# Mutating an antibody Fv against UPF0122 protein GX336_00485

The target, UPF0122 protein GX336_00485 from Halanaerobiales: MLDKVIEIGILFDFYGSLLTGKQQETIQLYYYQDLSLSEIAERLEISRQGVYDHLHRAEEALRDYEEKLGLINRYKLLKNELDELEKAIKEYQIENTVKSNLIKRVEKIKKHL

The starting Fv: VH: QVQLQESGPGLVKPSETLSLTCTVSGFSISFDTWHWVRQAPGKGLEWLGVIYLFRRTLYNTPFTSRLTISVDTSKNQFSLKLSSVTAADTAVYYCARTDSFDGDHWGQGTLVTVSS VL: EIVLTQSPDFQSVTPKEKVTITCRASQSVDDELHWYQQKPDQSPKLLIKHAKTLQSGIPSRFSGSGSGTDFTLTINSLEAEDAATYYCQQGLRPSATFGQGTKLEIK

In silico complex, binder last:
Amino acid sequence: MLDKVIEIGILFDFYGSLLTGKQQETIQLYYYQDLSLSEIAERLEISRQGVYDHLHRAEEALRDYEEKLGLINRYKLLKNELDELEKAIKEYQIENTVKSNLIKRVEKIKKHL
Amino acid sequence: QVQLQESGPGLVKPSETLSLTCTVSGFSISFDTWHWVRQAPGKGLEWLGVIYLFRRTLYNTPFTSRLTISVDTSKNQFSLKLSSVTAADTAVYYCARTDSFDGDHWGQGTLVTVSS
Amino acid sequence: EIVLTQSPDFQSVTPKEKVTITCRASQSVDDELHWYQQKPDQSPKLLIKHAKTLQSGIPSRFSGSGSGTDFTLTINSLEAEDAATYYCQQGLRPSATFGQGTKLEIK
Repeated sequence: MLDKVIEIGILFDFYGSLLTGKQQETIQLYYYQDLSLSEIAERLEISRQGVYDHLHRAEEALRDYEEKLGLINRYKLLKNELDELEKAIKEYQIENTVKSNLIKRVEKIKKHL
Repeated sequence: QVQLQESGPGLVKPSETLSLTCTVSGFSISFDTWHWVRQAPGKGLEWLGVIYLFRRTLYNTPFTSRLTISVDTSKNQFSLKLSSVTAADTAVYYCARTDSFDGDHWGQGTLVTVSS
Repeated sequence: EIVLTQSPDFQSVTPKEKVTITCRASQSVDDELHWYQQKPDQSPKLLIKHAKTLQSGIPSRFSGSGSGTDFTLTINSLEAEDAATYYCQQGLRPSATFGQGTKLEIK
């Protein structure tokens, strides 16, 4: 339903800081503030084509970072395993203090993701 | 297989809050995108909003003041709250999952009637 | 807001005929236009993603074309099971919007 908007949002959360300042600003204006190409062009004092080119290059750079680094895929795999581990700990019949401590350690690991 | 199931009250009084839950099975809710869509009787589809990674939300503009979408990862559920309902909010409510690499997955829908 | 206008609103069709449904966007949506089928009392079902990409499990008699503002869903050799309401949906910009729907019935 909003495939590209959501894809770019996720990629920007992981890799946005690796973009140039102009690319970051353009992504934020277009995807987060919902400005049109013309509105961005007026604000940044460049052509509509210039805005489009900045967006296109930023989007391709974000996809290239994930292709090479795979941080989103790794996050998915680790998150799923940690969620399954937490579920398993909750289902075991173990002493409540031990169970609570194990869950706290799992939650602490999740925060480092 | 991924399955989605809506649940909640079928009848809500005007001015109250409509509250629905979508229970997800066969997949962890933590990572994909989760939509609410509704359909008034005899009418077309209307997108309400989405919640996705890092608990970001996007809401359809007319609903921004009334709509909240939230996630409970421990129960593998996401929820809809729509405040101050009127008869115009009577609809079948669908939850749906989307993924850029996969097809969509829809719940079977649940009718919510707003009536005195 | 991006408004999607479908044509026709309703069509009664003889089996095995070719059916064409159009969707016009009020502004360009690039290729972020999707087609859904909804049979009576059922959930919507995605047929075509990104204007032209046929989804897994969808019969090859369904096809999509277009980009920008003008899009077409085509059903070659309509079958009785294709009686449904069809929606286009744009996903380029939030808020996501649907067309008003096209209802197909079998003569």

The site was mostly helical. It took in the target's N-terminal stretch from Met1 to Phe14, a patch from Tyr30 to Ser36 that ran from helix into loop, and a helical face from Ile72 to Asp83. All structures and binding outcomes here were predicted, and none was measured.

Antibody residues carry the label HC (heavy chain) or LC (light chain), and unlabelled residues are the target's. Numbering is sequential along each chain. Each mutant was compared with its parent, the best design at that point.

## HC Tyr52 to Met, LC Pro94 to Lys

HC Tyr52, in CDR-H2, lay against target Ile6 and Ile10, while LC Pro94, in CDR-L3, grazed Leu2, Val5 and Asp34. The call for this pair was no change in predicted binding, and the parent stayed.

HC Met52 only brushed Ile6. LC Lys94 settled against Asp34 without forming a salt bridge, and neighbouring LC Arg93 lost its hydrogen bonds to Tyr30 and the Asp34 backbone. The contacts did not explain why these losses were tolerated.

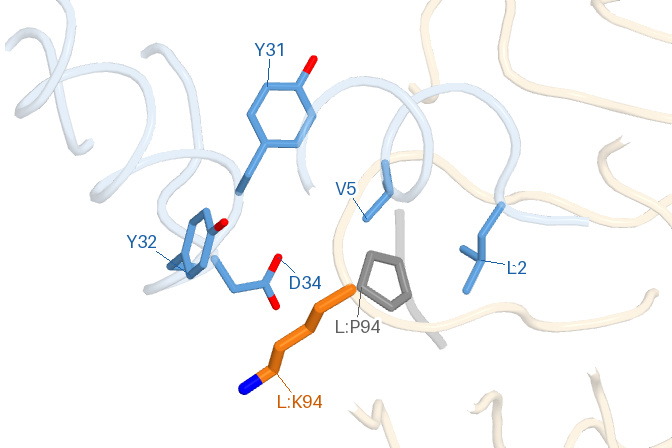
LC Pro94 to Lys, with the old side chain gray, the new one orange, and target Leu2, Val5, Tyr31, Tyr32 and Asp34 blue. In every panel, a dashed line is a polar contact in that particular model; the discussion ignores those that don't recur across predictions.

## HC Leu53 to Ile

HC Leu53, in CDR-H2, rested on Ile10. What the mutation did, basically, was leave modelled binding as it was, so it was set aside.

HC Ile53 kept Ile10 and added Tyr75, and LC Pro94 met Tyr31 and Asp34. Either isomer appeared to suit this hydrophobic surface.

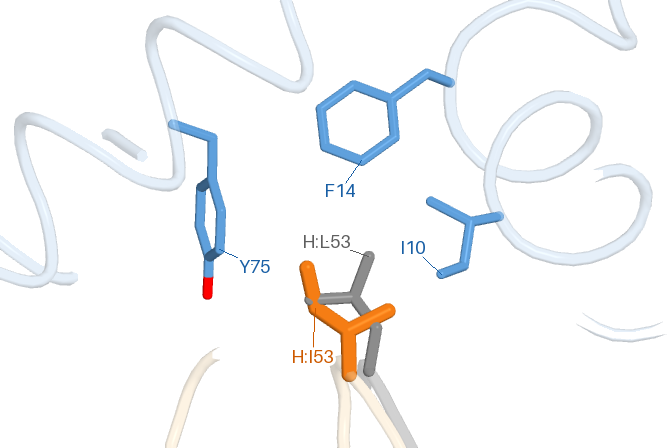
HC Leu53 to Ile, with target Ile10, Phe14 and Tyr75.

## HC Phe31 to Leu

HC Phe31, in CDR-H1, leaned on Lys76. Against the target, the leucine mutant was predicted to be a better binder than the parent, and it became the new parent.

HC Leu31 lay along Lys76, Lys79 and Asn80. Lysines offer hydrocarbon stems for packing, and a side chain smaller than an aromatic ring may have fitted among them more easily.

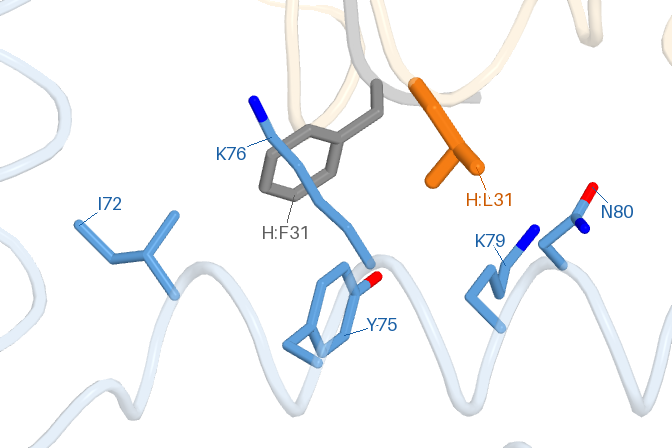
HC Phe31 to Leu, with target Ile72, Tyr75, Lys76, Lys79 and Asn80.

## HC Tyr52 to Leu

The HC Tyr52 ring covered Ile6 and Ile10. The computed call for leucine was that binding stayed flat, and the parent was retained.

HC Leu52 touched Ile6 and Gly9. Nearby, HC Arg56 hydrogen-bonded to Tyr32, HC Leu58 packed against that ring, and LC Pro94 met Tyr31. These gains may have offset the loss of Ile10.

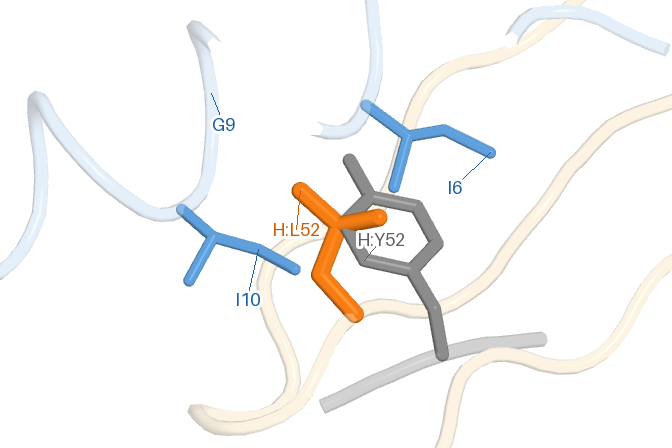
HC Tyr52 to Leu, with target Ile6, Gly9 and Ile10.

## LC Arg93 to Phe, LC Ala96 to Val

LC Arg93 lay against Tyr30 and Asp34, formed a salt bridge with Asp34, and hydrogen-bonded to the Tyr30 side chain and the backbone of Tyr30, Asp34 and Leu35. LC Ala96, also in CDR-L3, touched Leu2. What the pair did was sharply reduce predicted binding, and it was dropped.

The mutant could not be placed on the target with confidence. Phenylalanine has neither arginine's charge nor its hydrogen-bond donors, and valine may have crowded Leu2, so either could have been responsible.

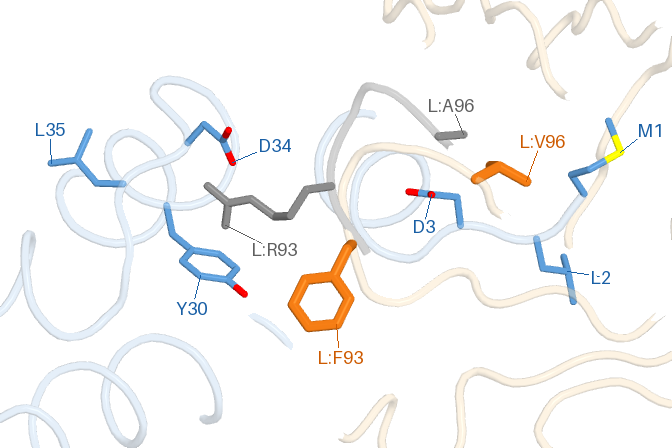
LC Arg93 to Phe and LC Ala96 to Val, with target Met1, Leu2, Asp3, Tyr30, Asp34 and Leu35.

## HC Tyr52 to Asn, HC Thr98 to Ser

HC Tyr52 contacted Ile6 and Ile10, and HC Thr98, in CDR-H3, touched Met1 and hydrogen-bonded to its backbone. The mutant was modelled to be about as good a binder as the parent and was not kept.

HC Asn52 retained Ile10 and hydrogen-bonded to Asp13, while HC Ser98 left Met1 and only skimmed Ile6. Added packing by HC Leu53 and HC Phe54 may have helped to compensate.

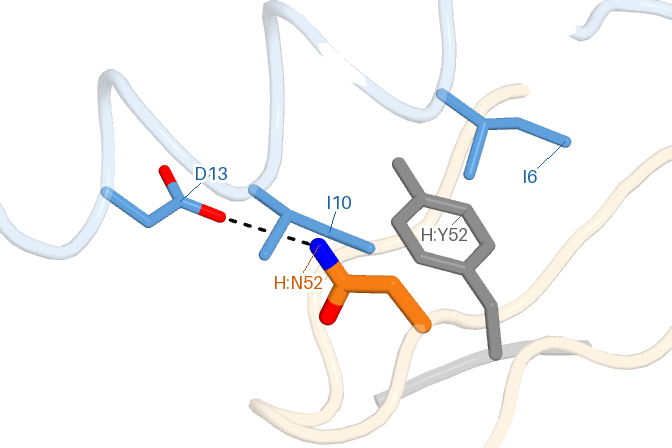
HC Tyr52 to Asn, with target Ile6, Ile10 and Asp13.

## HC Leu53 to Ile, LC Pro94 to Leu

In this parent, HC Leu53 touched Ile10 and LC Pro94 sat against Leu2 and Val5. The call was that predicted binding went down, so the parent stood.

HC Ile53 again added Tyr75. LC Leu94 moved onto Asp34, and LC Arg93 lost its hydrogen bond to the Tyr30 side chain. Since the isoleucine alone had been neutral in the starting Fv, the likelier cost was a leucine lying against a carboxylate in this pose.

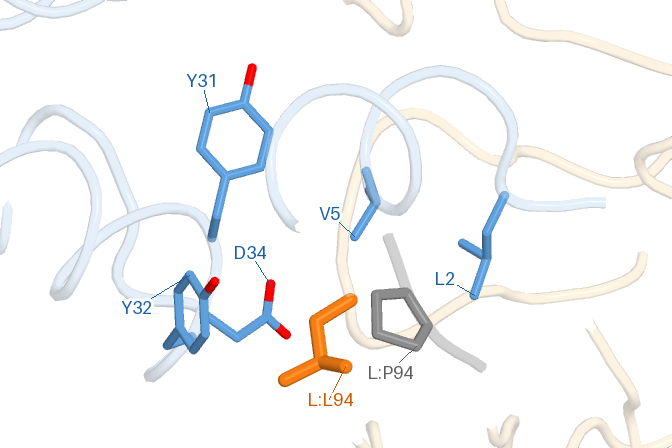
LC Pro94 to Leu, with target Leu2, Val5, Tyr31, Tyr32 and Asp34.

## HC Leu31 to Tyr, LC Arg93 to Val

HC Leu31 spanned Lys76, Lys79 and Asn80, and LC Arg93 held Tyr30, Asp34 and Leu35. The effect of the pair was to weaken computed binding, and it was discarded.

HC Tyr31 kept the same neighbours and added hydrogen bonds to the backbone of Lys79 and Asn80. LC Val93 scarcely reached the target. Its missing salt bridge and hydrogen bonds were a plausible cause, though the ring at HC 31 may also have contributed.

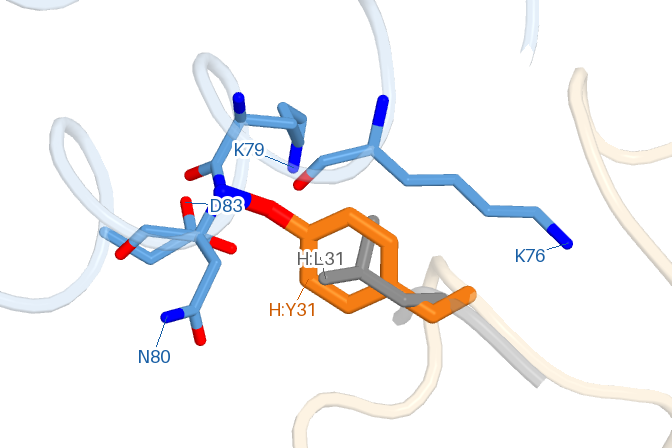
HC Leu31 to Tyr, with target Lys76, Lys79, Asn80 and Asp83.

## HC His35 to Leu, LC Arg93 to Lys

HC His35, in CDR-H1, had bordered Met1, and LC Arg93 bonded to Tyr30, Asp34 and Leu35. Against the target, this mutant was predicted to be a worse binder than the parent, which remained.

HC Leu35 only grazed Leu2. LC Lys93 preserved the Asp34 salt bridge and the Leu35 backbone bond but lost the other hydrogen bonds. Looser contact at either Met1 or the loop could have caused the decline.

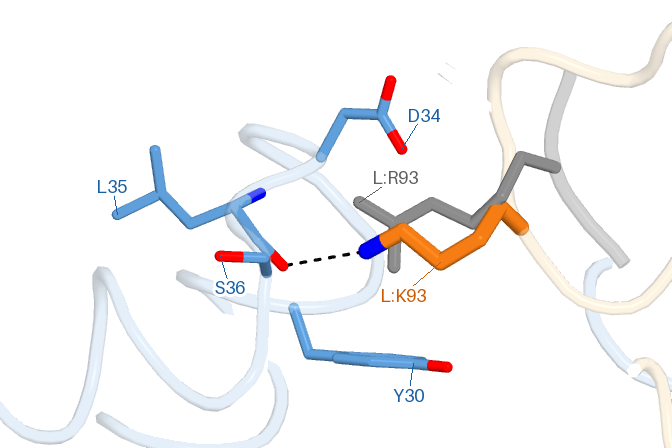
LC Arg93 to Lys, with target Tyr30, Asp34, Leu35 and Ser36.

## HC Leu31 to Ser, LC Leu92 to Tyr

HC Leu31 lay along Lys76, Lys79 and Asn80, whereas LC Leu92, in CDR-L3, hardly met Val5 and Tyr30. The call here was level predicted binding, and neither mutation was kept.

HC Ser31 touched only Lys76, and HC Ser30 lost a hydrogen bond to Lys79. LC Tyr92 gained one to Tyr30, so a light-chain gain may have balanced a heavy-chain loss.

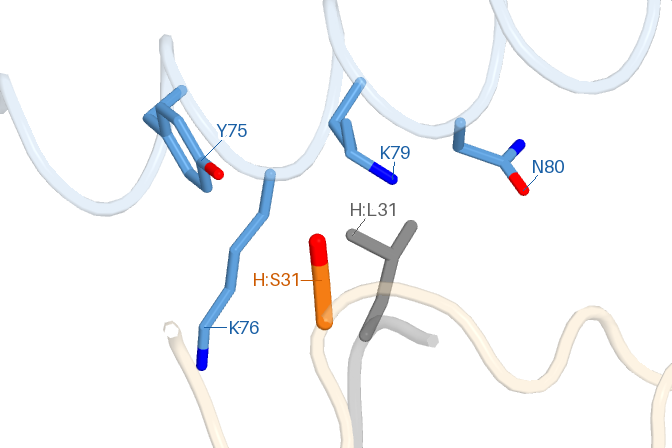
HC Leu31 to Ser, with target Tyr75, Lys76, Lys79 and Asn80.

## HC Ser28 to Leu

HC Ser28, in CDR-H1, made glancing contact with Asp83. What leucine did was leave expected binding about where it had been, so the parent stayed.

HC Leu28 reached Asn80, Asp83 and Glu84. This polar, acidic rim probably offered little reward for a hydrophobic side chain.

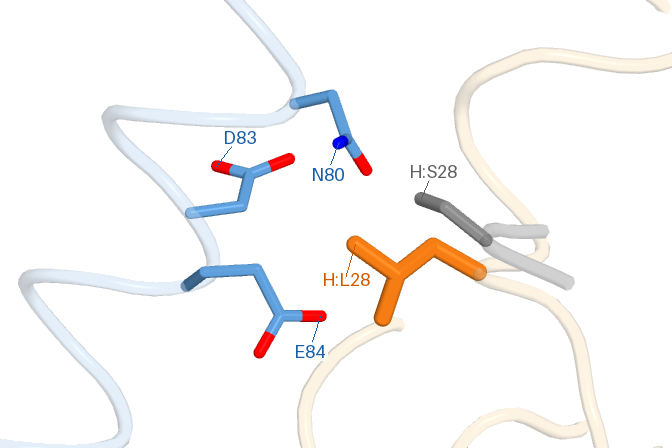
HC Ser28 to Leu, with target Asn80, Asp83 and Glu84.

## LC Arg93 to Lys

LC Arg93 paired with Asp34 amid hydrogen bonds to Tyr30 and the loop backbone. The lysine mutant was predicted to bind about as well as the parent, and arginine was retained.

LC Lys93 kept the salt bridge, the packing and the bonds to the Tyr30 and Leu35 backbone. Target Asp3 gained a hydrogen bond from LC His50 but lay near the like-charged LC Glu32. A long, positive side chain seemed sufficient, which pointed to HC His35 to Leu, alone or in combination, as the earlier liability.

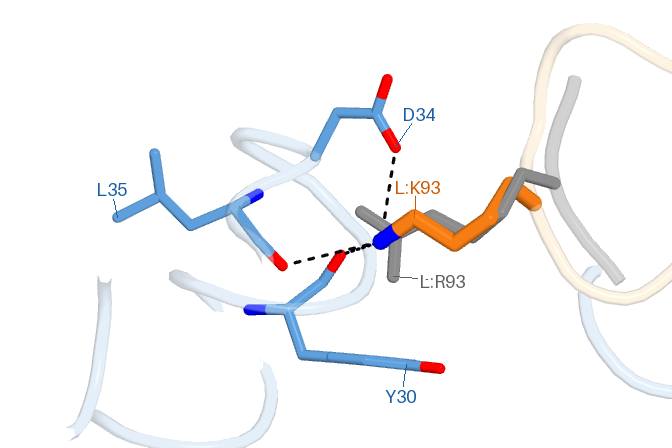
LC Arg93 to Lys, with target Tyr30, Asp34 and Leu35.

## LC Gly91 to Val, LC Arg93 to Lys

LC Gly91, in CDR-L3, lightly touched Met1, Leu2 and Val5, and LC Arg93 engaged Tyr30, Asp34 and Leu35. The call for this pair was lower modelled binding, and it was dropped.

LC Val91 pressed against Met1 and made a main-chain hydrogen bond with Leu2, but LC Gln89 lost its bond to the Met1 backbone. LC Lys93 kept the salt bridge without its backbone bonds. As lysine alone had been tolerated, the valine's bulk probably disturbed the fit.

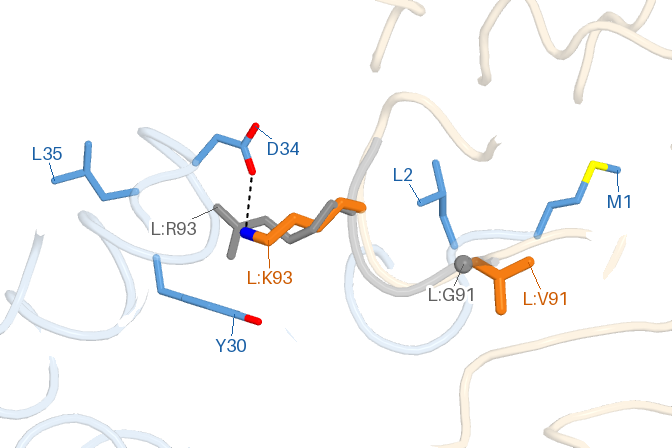
LC Gly91 to Val and LC Arg93 to Lys, with target Met1, Leu2, Tyr30, Asp34 and Leu35.

## HC Tyr52 to Asn, HC Phe54 to Arg

In CDR-H2, HC Tyr52 covered Ile6 and Ile10, and HC Phe54 met Phe14 and Tyr75. These mutations basically left predicted binding unchanged and were not carried forward.

HC Arg54 kept both aromatic neighbours, formed a salt bridge with Asp13 and hydrogen-bonded to the Leu113 backbone. However, HC Asn52 only brushed Ile10, and HC Arg55 came near the similarly positive Lys79. Thinner packing and repulsion may have cancelled the polar gains.

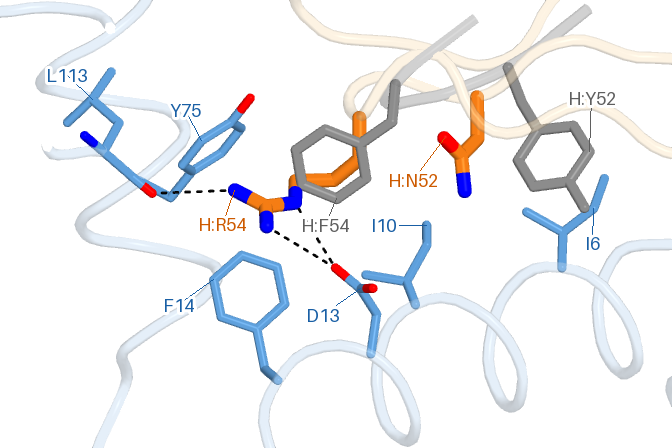
HC Tyr52 to Asn and HC Phe54 to Arg, with target Ile6, Ile10, Asp13, Phe14, Tyr75 and Leu113.

## HC Tyr52 to Leu, HC Phe54 to Leu

The parent had HC Tyr52 on Ile6 and Ile10, and HC Phe54 on Phe14 and Tyr75. Against the target, the double leucine mutant was computed to be the better binder, and it became the parent.

HC Leu52 fitted across Ile6, Gly9 and Ile10, and HC Leu54 across Asp13, Phe14 and Tyr75. HC Arg56 and HC Leu58 again engaged Tyr32. Because HC Leu52 alone had been neutral, the gain presumably came from HC Leu54 or from the two together, perhaps by letting the loop sit closer to the helix.

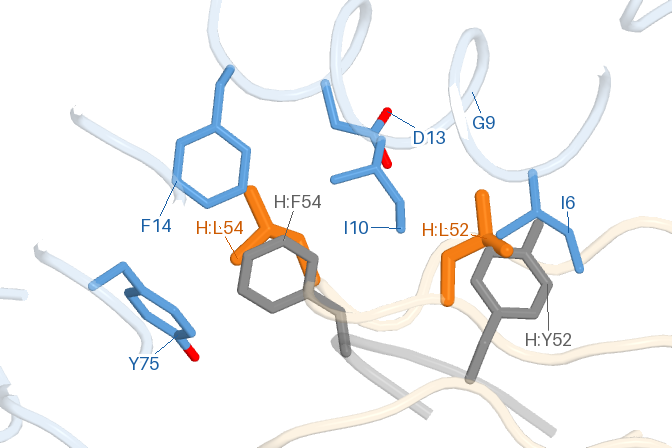
HC Tyr52 to Leu and HC Phe54 to Leu, with target Ile6, Gly9, Ile10, Asp13, Phe14 and Tyr75.

## HC Phe101 to Asp, LC Pro94 to Leu

HC Phe101, in CDR-H3, had no consistent contact with the target, and LC Pro94 now touched Val5, Tyr31 and Asp34. The call was that predicted binding went up, and both mutations passed into the parent.

HC Asp101 likewise found no steady partner. LC Leu94 lay against Tyr32, a more natural neighbour for leucine than the Asp34 it had met earlier. The altered CDR-H2 may have allowed this, although an indirect effect of HC Asp101 could not be excluded.

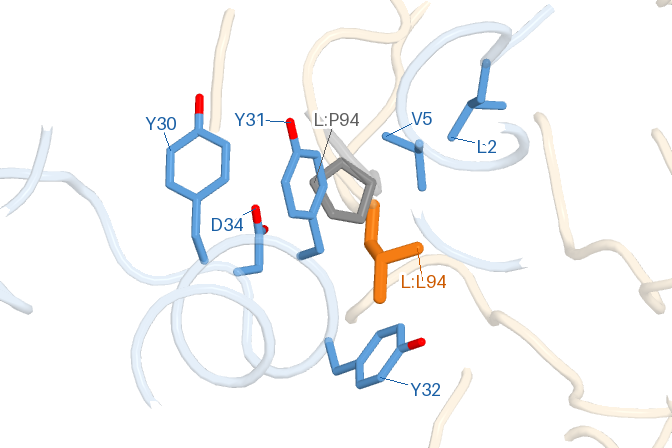
LC Pro94 to Leu, with target Leu2, Val5, Tyr30, Tyr31, Tyr32 and Asp34.

## HC Leu31 to Phe, HC Leu58 to Lys

HC Leu31 contacted Lys76, Lys79 and Asn80, and HC Leu58, in CDR-H2, rested on Tyr32. What this pair did was greatly reduce modelled binding, so the parent was kept.

Both new residues retained those neighbours, and HC Lys58 added a salt bridge to Asp34. Contacts grew around Met1, but HC Trp47 lost Leu2, HC Val50 lost Ile6 and HC Leu52 lost Ile10. The lost central packing probably outweighed the gains, though neither mutation could be blamed alone.

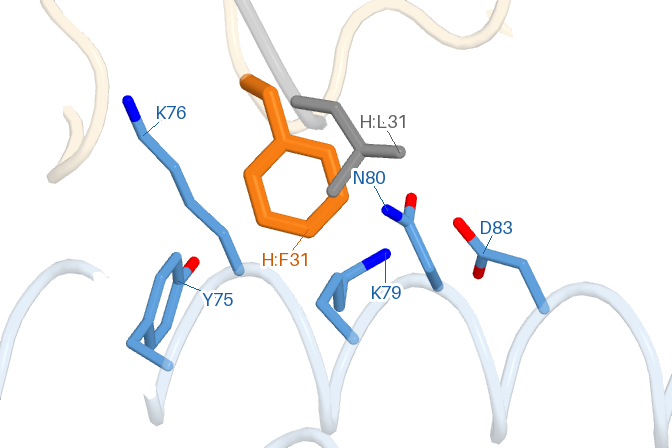
HC Leu31 to Phe, with target Tyr75, Lys76, Lys79, Asn80 and Asp83.

## The resulting Fv

The best design overall: VH: QVQLQESGPGLVKPSETLSLTCTVSGFSISLDTWHWVRQAPGKGLEWLGVILLLRRTLYNTPFTSRLTISVDTSKNQFSLKLSSVTAADTAVYYCARTDSDDGDHWGQGTLVTVSS VL: EIVLTQSPDFQSVTPKEKVTITCRASQSVDDELHWYQQKPDQSPKLLIKHAKTLQSGIPSRFSGSGSGTDFTLTINSLEAEDAATYYCQQGLRLSATFGQGTKLEIK

It carried HC Phe31 to Leu, HC Tyr52 to Leu, HC Phe54 to Leu, HC Phe101 to Asp and LC Pro94 to Leu. It was predicted to bind far better than the starting Fv, with a confidently modelled interface.

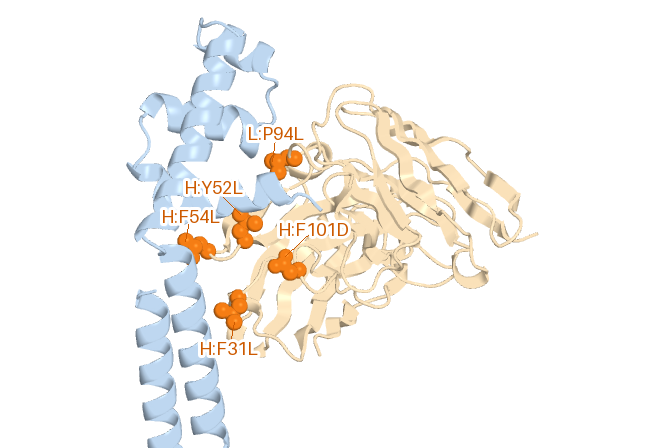
The whole final complex, with the target pale blue, the binder pale orange and the side chains that differ from the start as orange spheres.

## What the predictions favored

The predictions favored enclosing the target's N-terminus between the two chains. HC Val37, HC Trp47, HC Thr98, HC Trp106, LC His34 and LC Gln89 surrounded Met1, LC Ala96 met Leu2, and LC Lys49 paired with Asp3. Mutants that enlarged LC Gly91 or LC Ala96, or replaced HC His35, all fared worse, though each carried a second mutation.

Along the helices, they favored medium-sized aliphatic side chains: leucine at HC 31 against Lys76 and Lys79, leucines together at HC 52 and HC 54 over Ile6 to Phe14, and leucine or isoleucine at HC 53. At Asp34 they favored arginine or lysine at LC 93, with HC Leu58 and, depending on the background, LC Leu94 against nearby Tyr32.

They argued against a hydrophobic residue at LC 93, an aromatic ring at HC 31, and any salt bridge gained at the expense of packing on Leu2, Ile6 and Ile10. Extra hydrophobic contact at the acidic rim brought no predicted benefit.